Engineer: The target is a glutaredoxin family protein from a Chloroflexota bacterium: MSYGGAVRPSYPTRAGGAVTQQPPERRVVLYERADCHLCDEVRVLLDRVVGPSAYEHIDVDSDDALIVRYGFRVPVISLDGVDRLEAPMTESEVRSLLA

The starting minibinder is: NELESILVILTEREGDIYIFVVIIKADGNIYLYEVEYRDGDIEILKVGSPKDVAERIKFFENRKPEVLEAIKKEVQ

Folding the sequences together gives this model.
């Protein structure tokens, strides 16, 4: 019975099958471009809030469709394919979304 | 600075007024503009790279004949 002690039945079960019970990964994307001061500021902010390895960078100038969608809007933070924040944004807003 | 391409995309039309997104690619750089076309003339409404806006506008002005020709093909 998993009720008689610390409730961690999935942790001691690292044998093969237990690894499939991980929380869903989220996809955090920063849409940005080169030579963009606001993008630099948001990058610093994201590095602080989630860490530099916890989000993707997409250069919107790499694809015409991205230019049309985001070119007037960079920087934009999306979460799981949904655009959630664009400049101007605050550290508090980013933490509320992603912390 | 050699021009690589001009792409114009109609985004809105009301009567004789057309709004295009104009993408100019040159020498590894991309320039993005929102442009109004009316009566054979074009006017920049918005620049998609706000850093150094004056240099962005100047680049557009230097390419204005090529942009106008591209827009005219879209309008007929």
């Amino acid at each position: 019975m998993s009720y008689g002690g610390a409730v961690r039945p999935s942790y001691p079960t690292r044998a093969g099958g237990a690894v499939t019970q991980q929380p869903p990964e989220r996809r955090v994307v920063l849409y940005e471009r080169a030579d963009c001061h606001l993008c630099d500021e948001v990058r610093v902010l994201l590095d602080r809030v989630v860490g530099p390895s916890a989000y993707e960078h997409i250069d919107v100038d790499s694809d015409d469709a991205l230019i049309v969608r985001y070119g007037f809007r960079v920087p934009v933070i999306s979460l799981d394919g949904v655009d959630r924040l664009e400049a101007p944004m605050t550290e508090s807003e980013v933490r509320s979304l992603l912390a | 600075n050699e021009l690589e391409s001009i792409l114009v995309i109609l985004t809105e039309r009301e009567g004789d007024i057309y709004i295009f997104v104009v993408i100019i690619k040159a020498d590894g750089n991309i320039y993005l503009y929102e442009v109004e076309y009316r009566d054979g003339d074009i006017e920049i409404l918005k620049v998609g790279s706000p850093k150094d806006v004056a240099e962005r506008i100047k680049f557009f002005e230097n390419r204005k004949p090529e942009v106008l020709e591209a827009i005219k093909k879209e309008v007929q």

Analyst: All structures and binding effects here are computed predictions, not measurements.

Engineer: Suppose someone swaps p.Ile30Met + p.Lys51Asn into the binder. Its Ile30 rests on target Asp61 and Ile67, its Lys51 on target Asp35. Would that be a predicted upgrade?

Analyst: No, more of a wash, so the start remains the current lead. Met30 keeps only target Asp61, Asn51 shifts to target His37, and binder Lys25 loses its salt bridge to target Asp64.

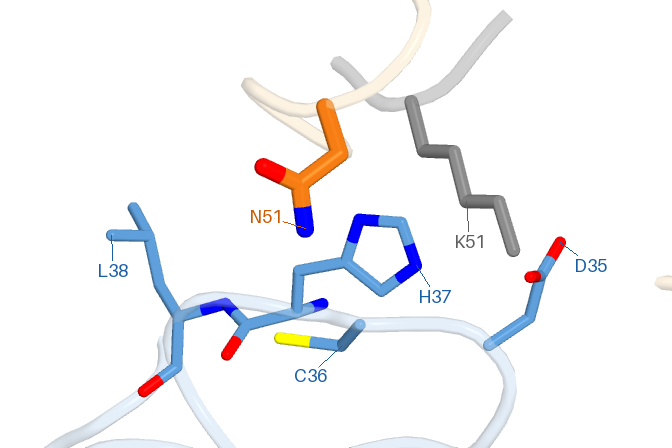
Binder mutation p.Lys51Asn, old side chain gray and new orange, with target Asp35, Cys36, His37 and Leu38 in blue. Dashes in these pictures mark polar contacts in a single prediction; the text goes by what most predictions agree on, which may be fewer bonds.

Engineer: Does p.Ile9Glu + p.Leu32Phe + p.Glu34Gln + p.Lys46Tyr compromise predicted binding? Ile9 grazes target Val68; the others contact target Phe72, with Leu32 also covering target Ile67 and Gly71.

Analyst: Yes, it compromises it, and no reliable pose emerges. Larger rings may crowd target Phe72, though no single mutation can be blamed.

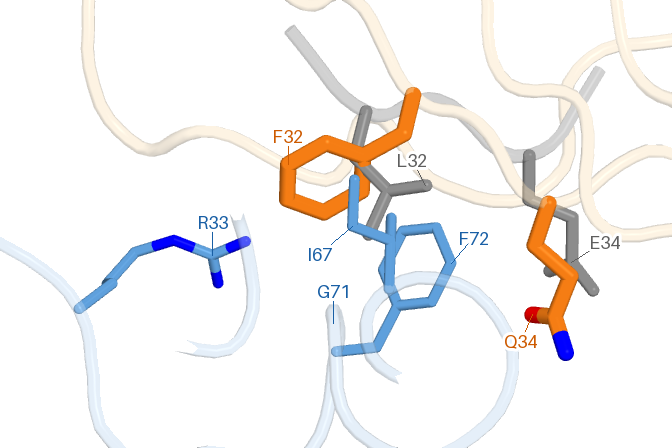
Mutations p.Leu32Phe + p.Glu34Gln with target Ile67, Gly71 and Phe72.

Engineer: Would p.Val21Ser + p.Ile23Met + p.Lys25Asn + p.Val47Met be a step backward? Val21 contacts target Phe72, which Val47 grazes; Ile23 meets target Ile67, and Lys25 pairs with target Asp64.

Analyst: Yes, predicted binding worsens, and placement is uncertain. Losing both a nonpolar contact and a positive charge could explain it.

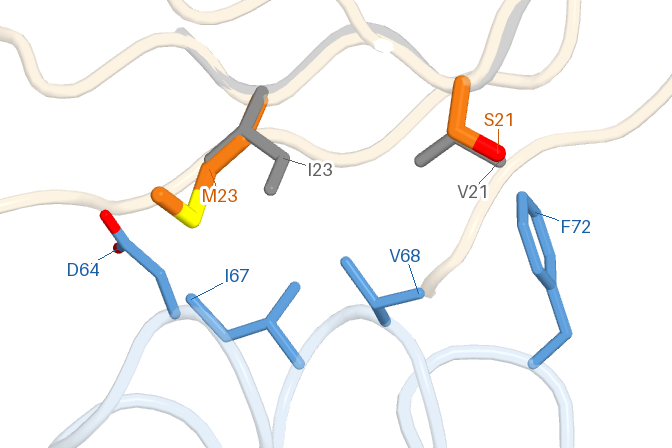
Mutations p.Val21Ser + p.Ile23Met overlaid on the earlier pose, with target Ile67 and Phe72.

Engineer: Tell me if p.Glu34Arg + p.Gly48Leu compromises modelled binding. Glu34 lies against target Phe72, and Gly48 makes a backbone hydrogen bond to target Arg33.

Analyst: Yes, it is compromised, with no dependable pose. The loop may accommodate leucine poorly, or the charge reversal may hurt.

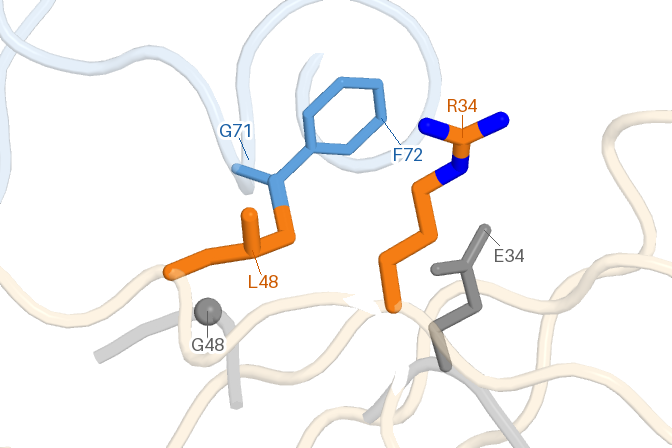
Mutations p.Glu34Arg + p.Gly48Leu with target Gly71 and Phe72.

Engineer: Were the binder to carry p.Ile30Val + p.Leu32Val + p.Tyr33Glu + p.Lys51His, how would it fare? Ile30 and Leu32 together cover target Asp61, Ile67, Gly71 and Phe72; Tyr33 grazes that ring, and Lys51 meets target Asp35.

Analyst: Likely far worse than the current lead. The pose is unresolved, but shorter valines may leave the nonpolar patch underfilled.

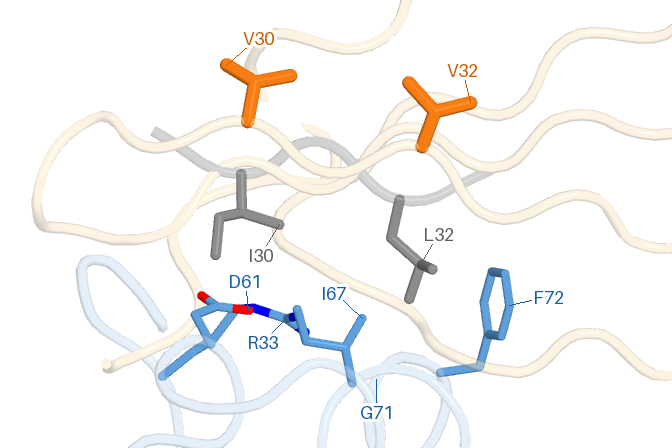
Mutations p.Ile30Val + p.Leu32Val overlaid on the earlier pose, with target Asp61, Ile67 and Phe72.

Engineer: Classify p.Ile9Tyr + p.Leu32Ile as affinity-enhancing, affinity-reducing or neutral. Ile9 skims target Val68; Leu32 covers target Ile67, Gly71 and Phe72.

Analyst: Predicted neutral. Tyr9 settles against target Val68, while Ile32 loses target Gly71 and keeps the rest. The gain and loss may cancel.

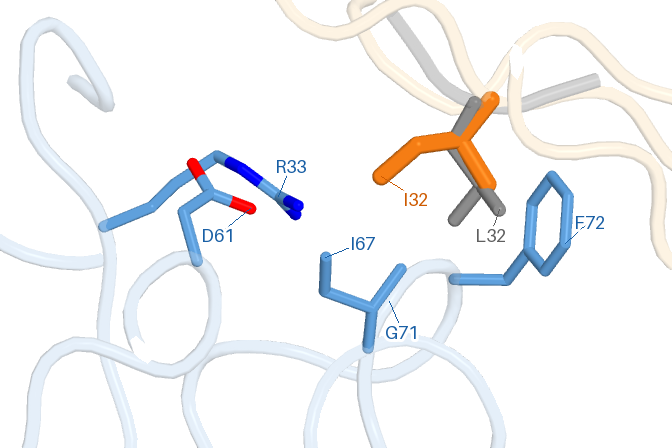
Mutation p.Leu32Ile with target Ile67, Gly71 and Phe72.

Engineer: Suppose someone swaps in p.Ile30Tyr + p.Lys46Ile. Ile30 touches target Asp61 and Ile67, and Lys46 target Phe72. Is that an upgrade?

Analyst: No, a predicted downgrade, without a trustworthy pose. Tyrosine may be too bulky here, or branched isoleucine a poor substitute for lysine's flexible chain.

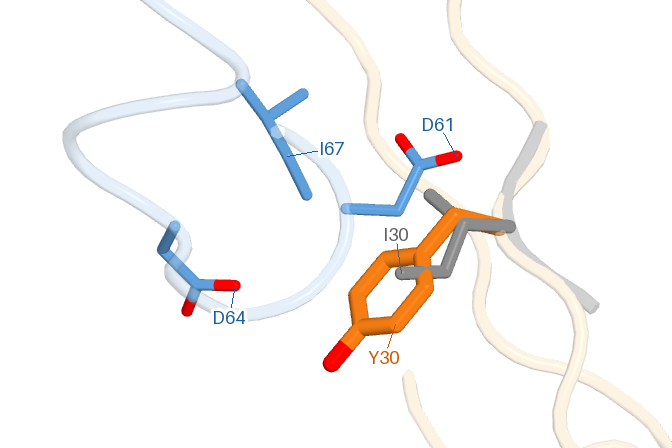
Mutation p.Ile30Tyr overlaid on the earlier pose, with target Asp61, Asp64 and Ile67.

Engineer: Does p.Tyr33His + p.Val47Leu compromise predicted binding? Both original residues only brush target Phe72.

Analyst: Yes, it does, and placement is unreliable. Such faint contacts don't explain the loss.

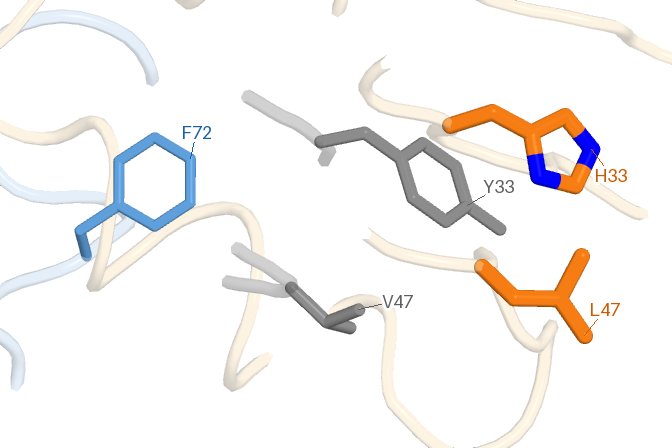
Mutations p.Tyr33His + p.Val47Leu overlaid on the earlier pose, with target Phe72.

Engineer: Would p.Glu34Val + p.Ser49Asp be a step backward? Glu34 meets target Phe72; loop residue Ser49 has no stable contact.

Analyst: Yes, expected binding worsens, with no clear pose. Valine may lack glutamate's reach, or aspartate may disturb the loop.

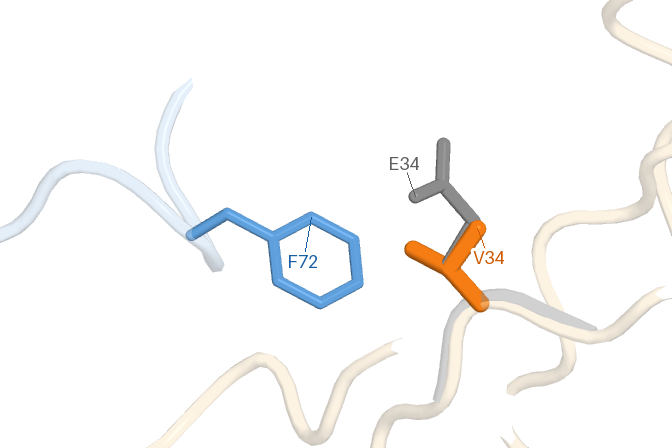
Mutation p.Glu34Val overlaid on the earlier pose, with target Phe72.

Engineer: Tell me if p.Leu7Lys + p.Lys25Arg compromises binding. On the first strand, Leu7 grazes target Asp64, which forms a salt bridge with Lys25 on the second.

Analyst: It doesn't; predicted binding strengthens greatly, making this the current lead. Lys7 and Arg25 both form salt bridges with target Asp64. Binder Ile23 now touches it too, while Ile30 leaves target Ile67. Two positive groups around one carboxylate plausibly anchor the strands, though their contributions aren't separated.

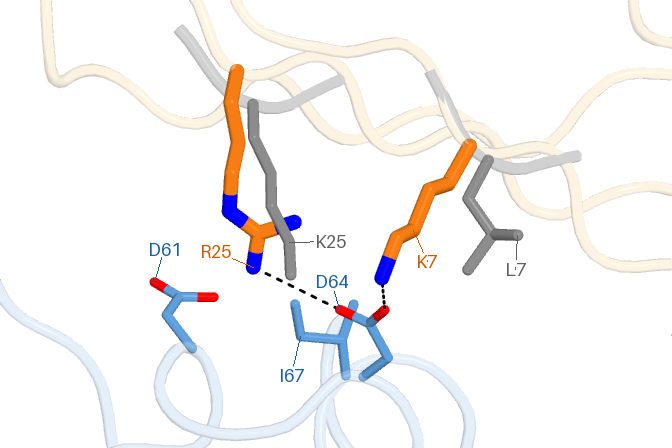
Mutations p.Leu7Lys + p.Lys25Arg with target Asp61, Asp64 and Ile67.

Engineer: Were this lead to carry p.Leu32Met + p.Lys51Arg, how would it fare? Leu32 still covers target Ile67, Gly71 and Phe72; Lys51 now only skims target Asp35.

Analyst: Likely far worse. Met32 keeps the same partners and Arg51 has no stable one. That hardly explains so large a drop, though flexible methionine may fit less snugly.

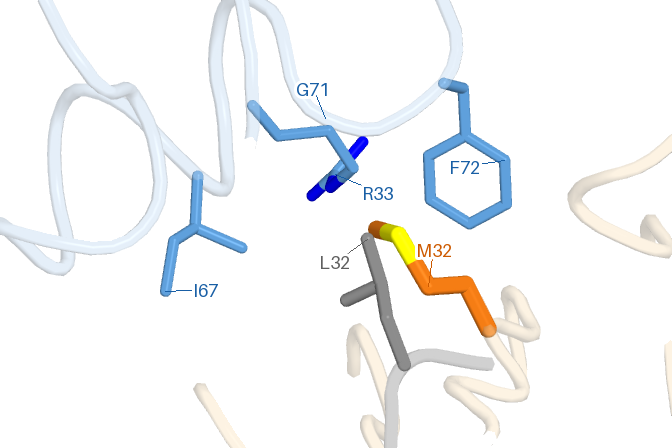
Mutation p.Leu32Met with target Ile67, Gly71 and Phe72.

Engineer: Classify p.Ile9Met + p.Lys51Asn as enhancing, reducing or neutral. Ile9 now rests on target Val68, and Lys51 brushes target Asp35.

Analyst: Predicted affinity-reducing. Met9 retains target Val68, while Asn51 has no lasting contact. A more flexible residue at 9 or the lost charge might be responsible.

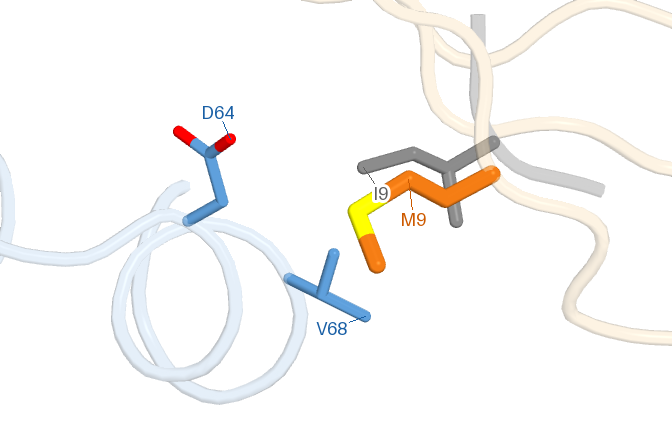
Mutation p.Ile9Met with target Asp64 and Val68.

Engineer: Suppose someone instead swaps in p.Ile9Leu + p.Lys51Thr, at those same contacts with target Val68 and Asp35. Would that be an upgrade?

Analyst: No, a predicted downgrade. Leu9 keeps target Val68 and Thr51 sits free. Replacing Lys51 is common to these last three variants, but it never changes alone.

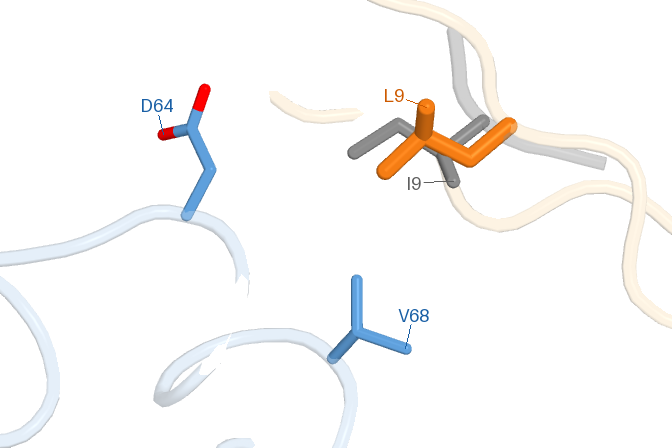
Mutation p.Ile9Leu with target Asp64 and Val68.

Engineer: Does p.Lys7His + p.Leu32Ser + p.Val47Leu + p.Gly48Leu compromise predicted binding? Lys7 pairs with target Asp64, and Leu32 covers target Ile67, Gly71 and Phe72. Val47 grazes target Phe72; Gly48 skims target Arg33, Gly71 and Phe72.

Analyst: Yes, severely. His7 offers target Asp64 only a hydrogen bond, Ser32 scarcely reaches target Ile67, and Leu47 disengages. Leu48 firms up glycine's contacts, including a backbone hydrogen bond to target Arg33, and Lys51 regains target Asp35. Those gains apparently cannot replace the salt bridge and central packing.

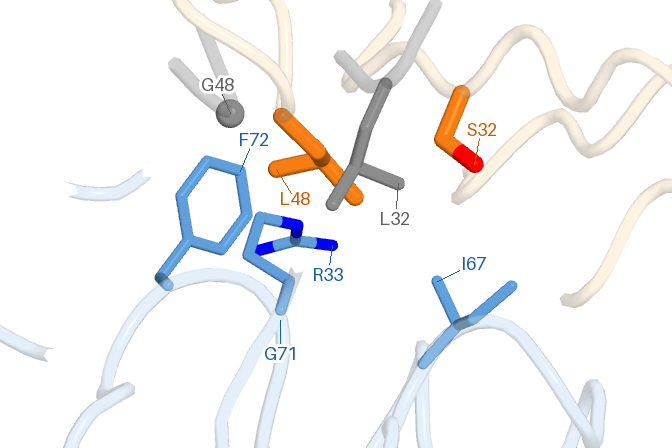
Mutations p.Leu32Ser + p.Gly48Leu with target Arg33, Ile67, Gly71 and Phe72.

Engineer: Would p.Arg25Met + p.Ile30Leu + p.Glu34Pro + p.Lys46Gln be a step backward? Arg25 pairs with target Asp64, Ile30 meets target Asp61, and the others contact target Phe72.

Analyst: Yes, predicted binding worsens sharply, leaving no credible pose. Methionine cannot form the salt bridge, and proline probably disrupts its strand's hydrogen bonding.

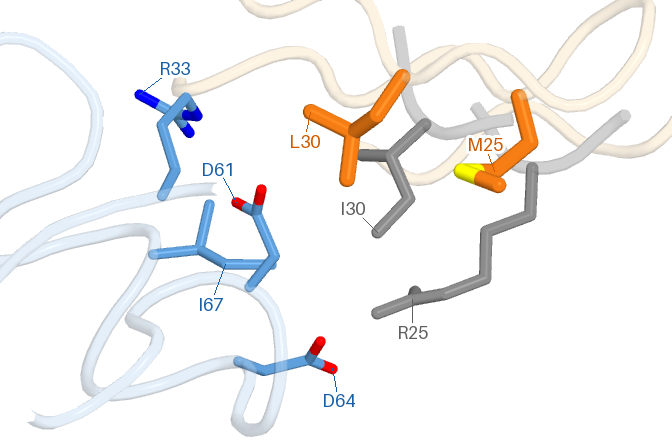
Mutations p.Arg25Met + p.Ile30Leu with target Asp61, Asp64 and Ile67.

Engineer: Tell me if p.Lys7Asp + p.Lys46Ile compromises binding. Lys7 bridges to target Asp64, and Lys46 lies against target Phe72.

Analyst: Yes, modelled binding is compromised. Ile46 keeps its contact, but Asp7 puts a negative charge beside target Asp64, probably turning attraction into repulsion.

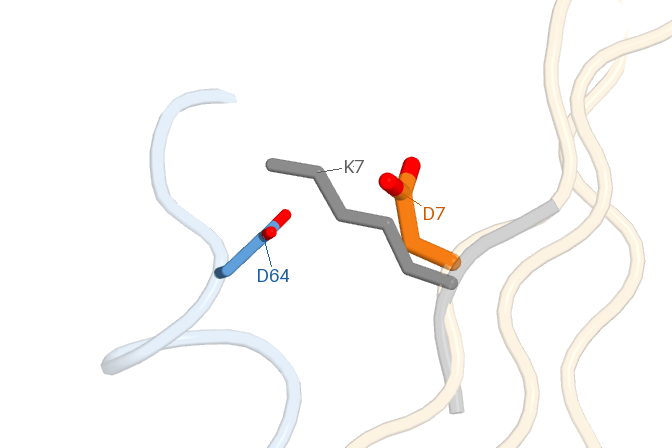
Mutation p.Lys7Asp with target Asp64.

Engineer: Were the binder to carry p.Arg25Lys + p.Gly48Phe, how would it fare? Arg25 pairs with target Asp64; Gly48 brushes target Arg33, Gly71 and Phe72.

Analyst: Likely worse than the current lead. Phe48 lies against target Arg33, Phe72 and Val74, but Lys25 holds no steady contact. Lysine makes the bridge in the starting design, so arginine may simply hold it more dependably, or the new ring may shift the binder.

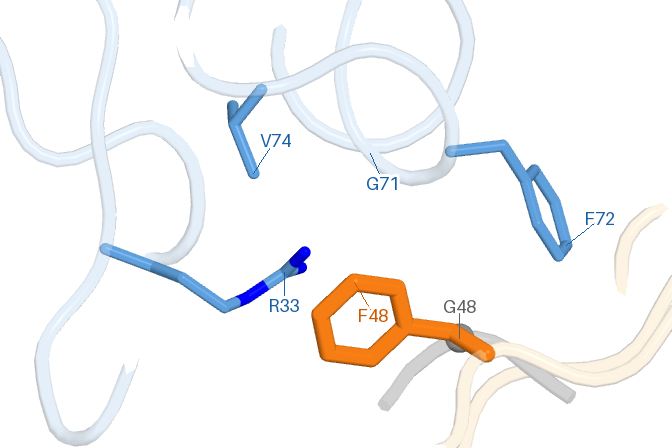
Mutation p.Gly48Phe with target Arg33, Phe72 and Val74.

Engineer: Classify p.Ile9Tyr + p.Lys46Arg + p.Gly48Ala + p.Ala54Pro as enhancing, reducing or neutral. Ile9 meets target Val68 and Lys46 target Phe72. Gly48 has those same light contacts, and helical Ala54 has no steady one.

Analyst: Predicted affinity-enhancing, so it becomes the current lead. Tyr9 touches target Val68 and Asp64, hydrogen-bonding to the latter. Arg46 and Ala48 rest on target Phe72; Pro54 stays clear. The added hydrogen bond and methyl contact plausibly help, though neither is isolated.

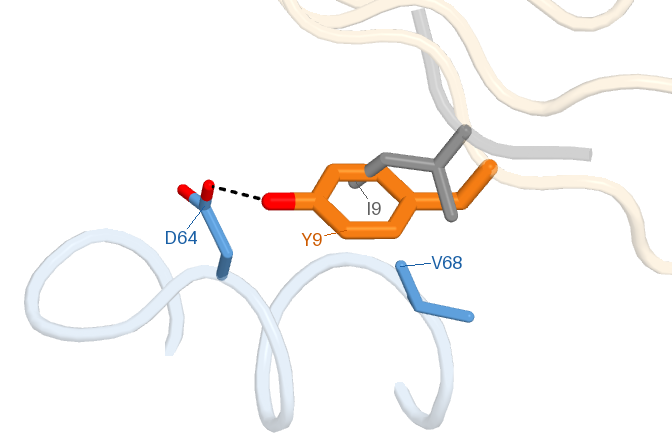
Mutation p.Ile9Tyr with target Asp64 and Val68.

Engineer: Suppose someone swaps in p.Ile23Thr + p.Tyr33Arg. Ile23 contacts target Asp64 and Ile67, and Tyr33 grazes target Phe72. Is that an upgrade?

Analyst: No, a large predicted downgrade, with placement unresolved. Smaller, polar threonine may weaken central packing, and losing Tyr33 may unsettle the binder's own fold.

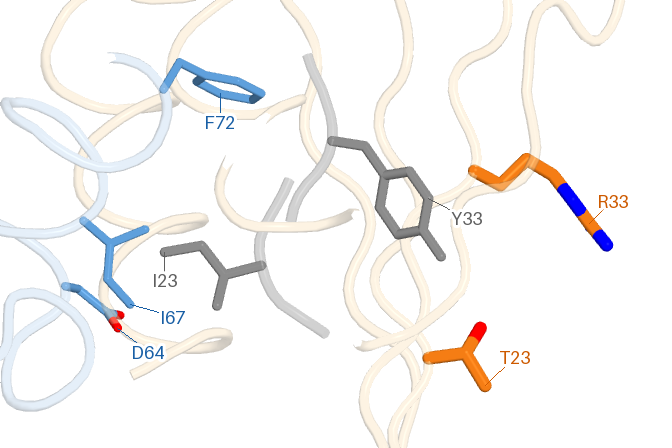
Mutations p.Ile23Thr + p.Tyr33Arg overlaid on the earlier pose, with target Asp64, Ile67 and Phe72.

Engineer: Which variant ranks highest overall?

Analyst: The one carrying p.Leu7Lys + p.Ile9Tyr + p.Lys25Arg + p.Lys46Arg + p.Gly48Ala + p.Ala54Pro, predicted to bind far better than the start, with a confidently modelled interface: NELESIKVYLTEREGDIYIFVVIIRADGNIYLYEVEYRDGDIEILRVASPKDVPERIKFFENRKPEVLEAIKKEVQ

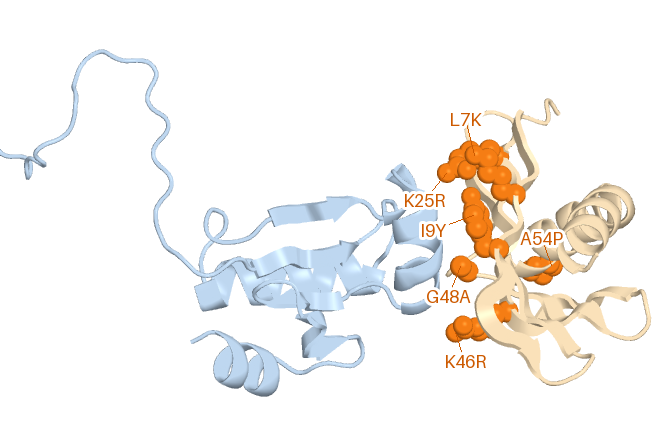
The final complex, target pale blue and binder pale orange, with side chains that differ from the start as orange spheres.

Engineer: What does this target want from a binder?

Analyst: The predictions favor surrounding target Asp64 with positive Lys7 and Arg25, plus a hydrogen bond from Tyr9. They favor nonpolar side chains along the target's helical surface: Val21 and Tyr9 on target Val68, Ile23 on target Ile67, Ile30 beside target Asp61, and Leu32 across target Ile67, Gly71 and Phe72. Long Glu34 and Arg46 and small Ala48 complete the binder's packing around that ring.

They disfavor negative charge at binder position 7, uncharged residues at 25, small polar ones at 21, 23 or 32, proline in a strand, bulk at 48, and replacing Tyr33. Each caution is an inference from mutations made in combination.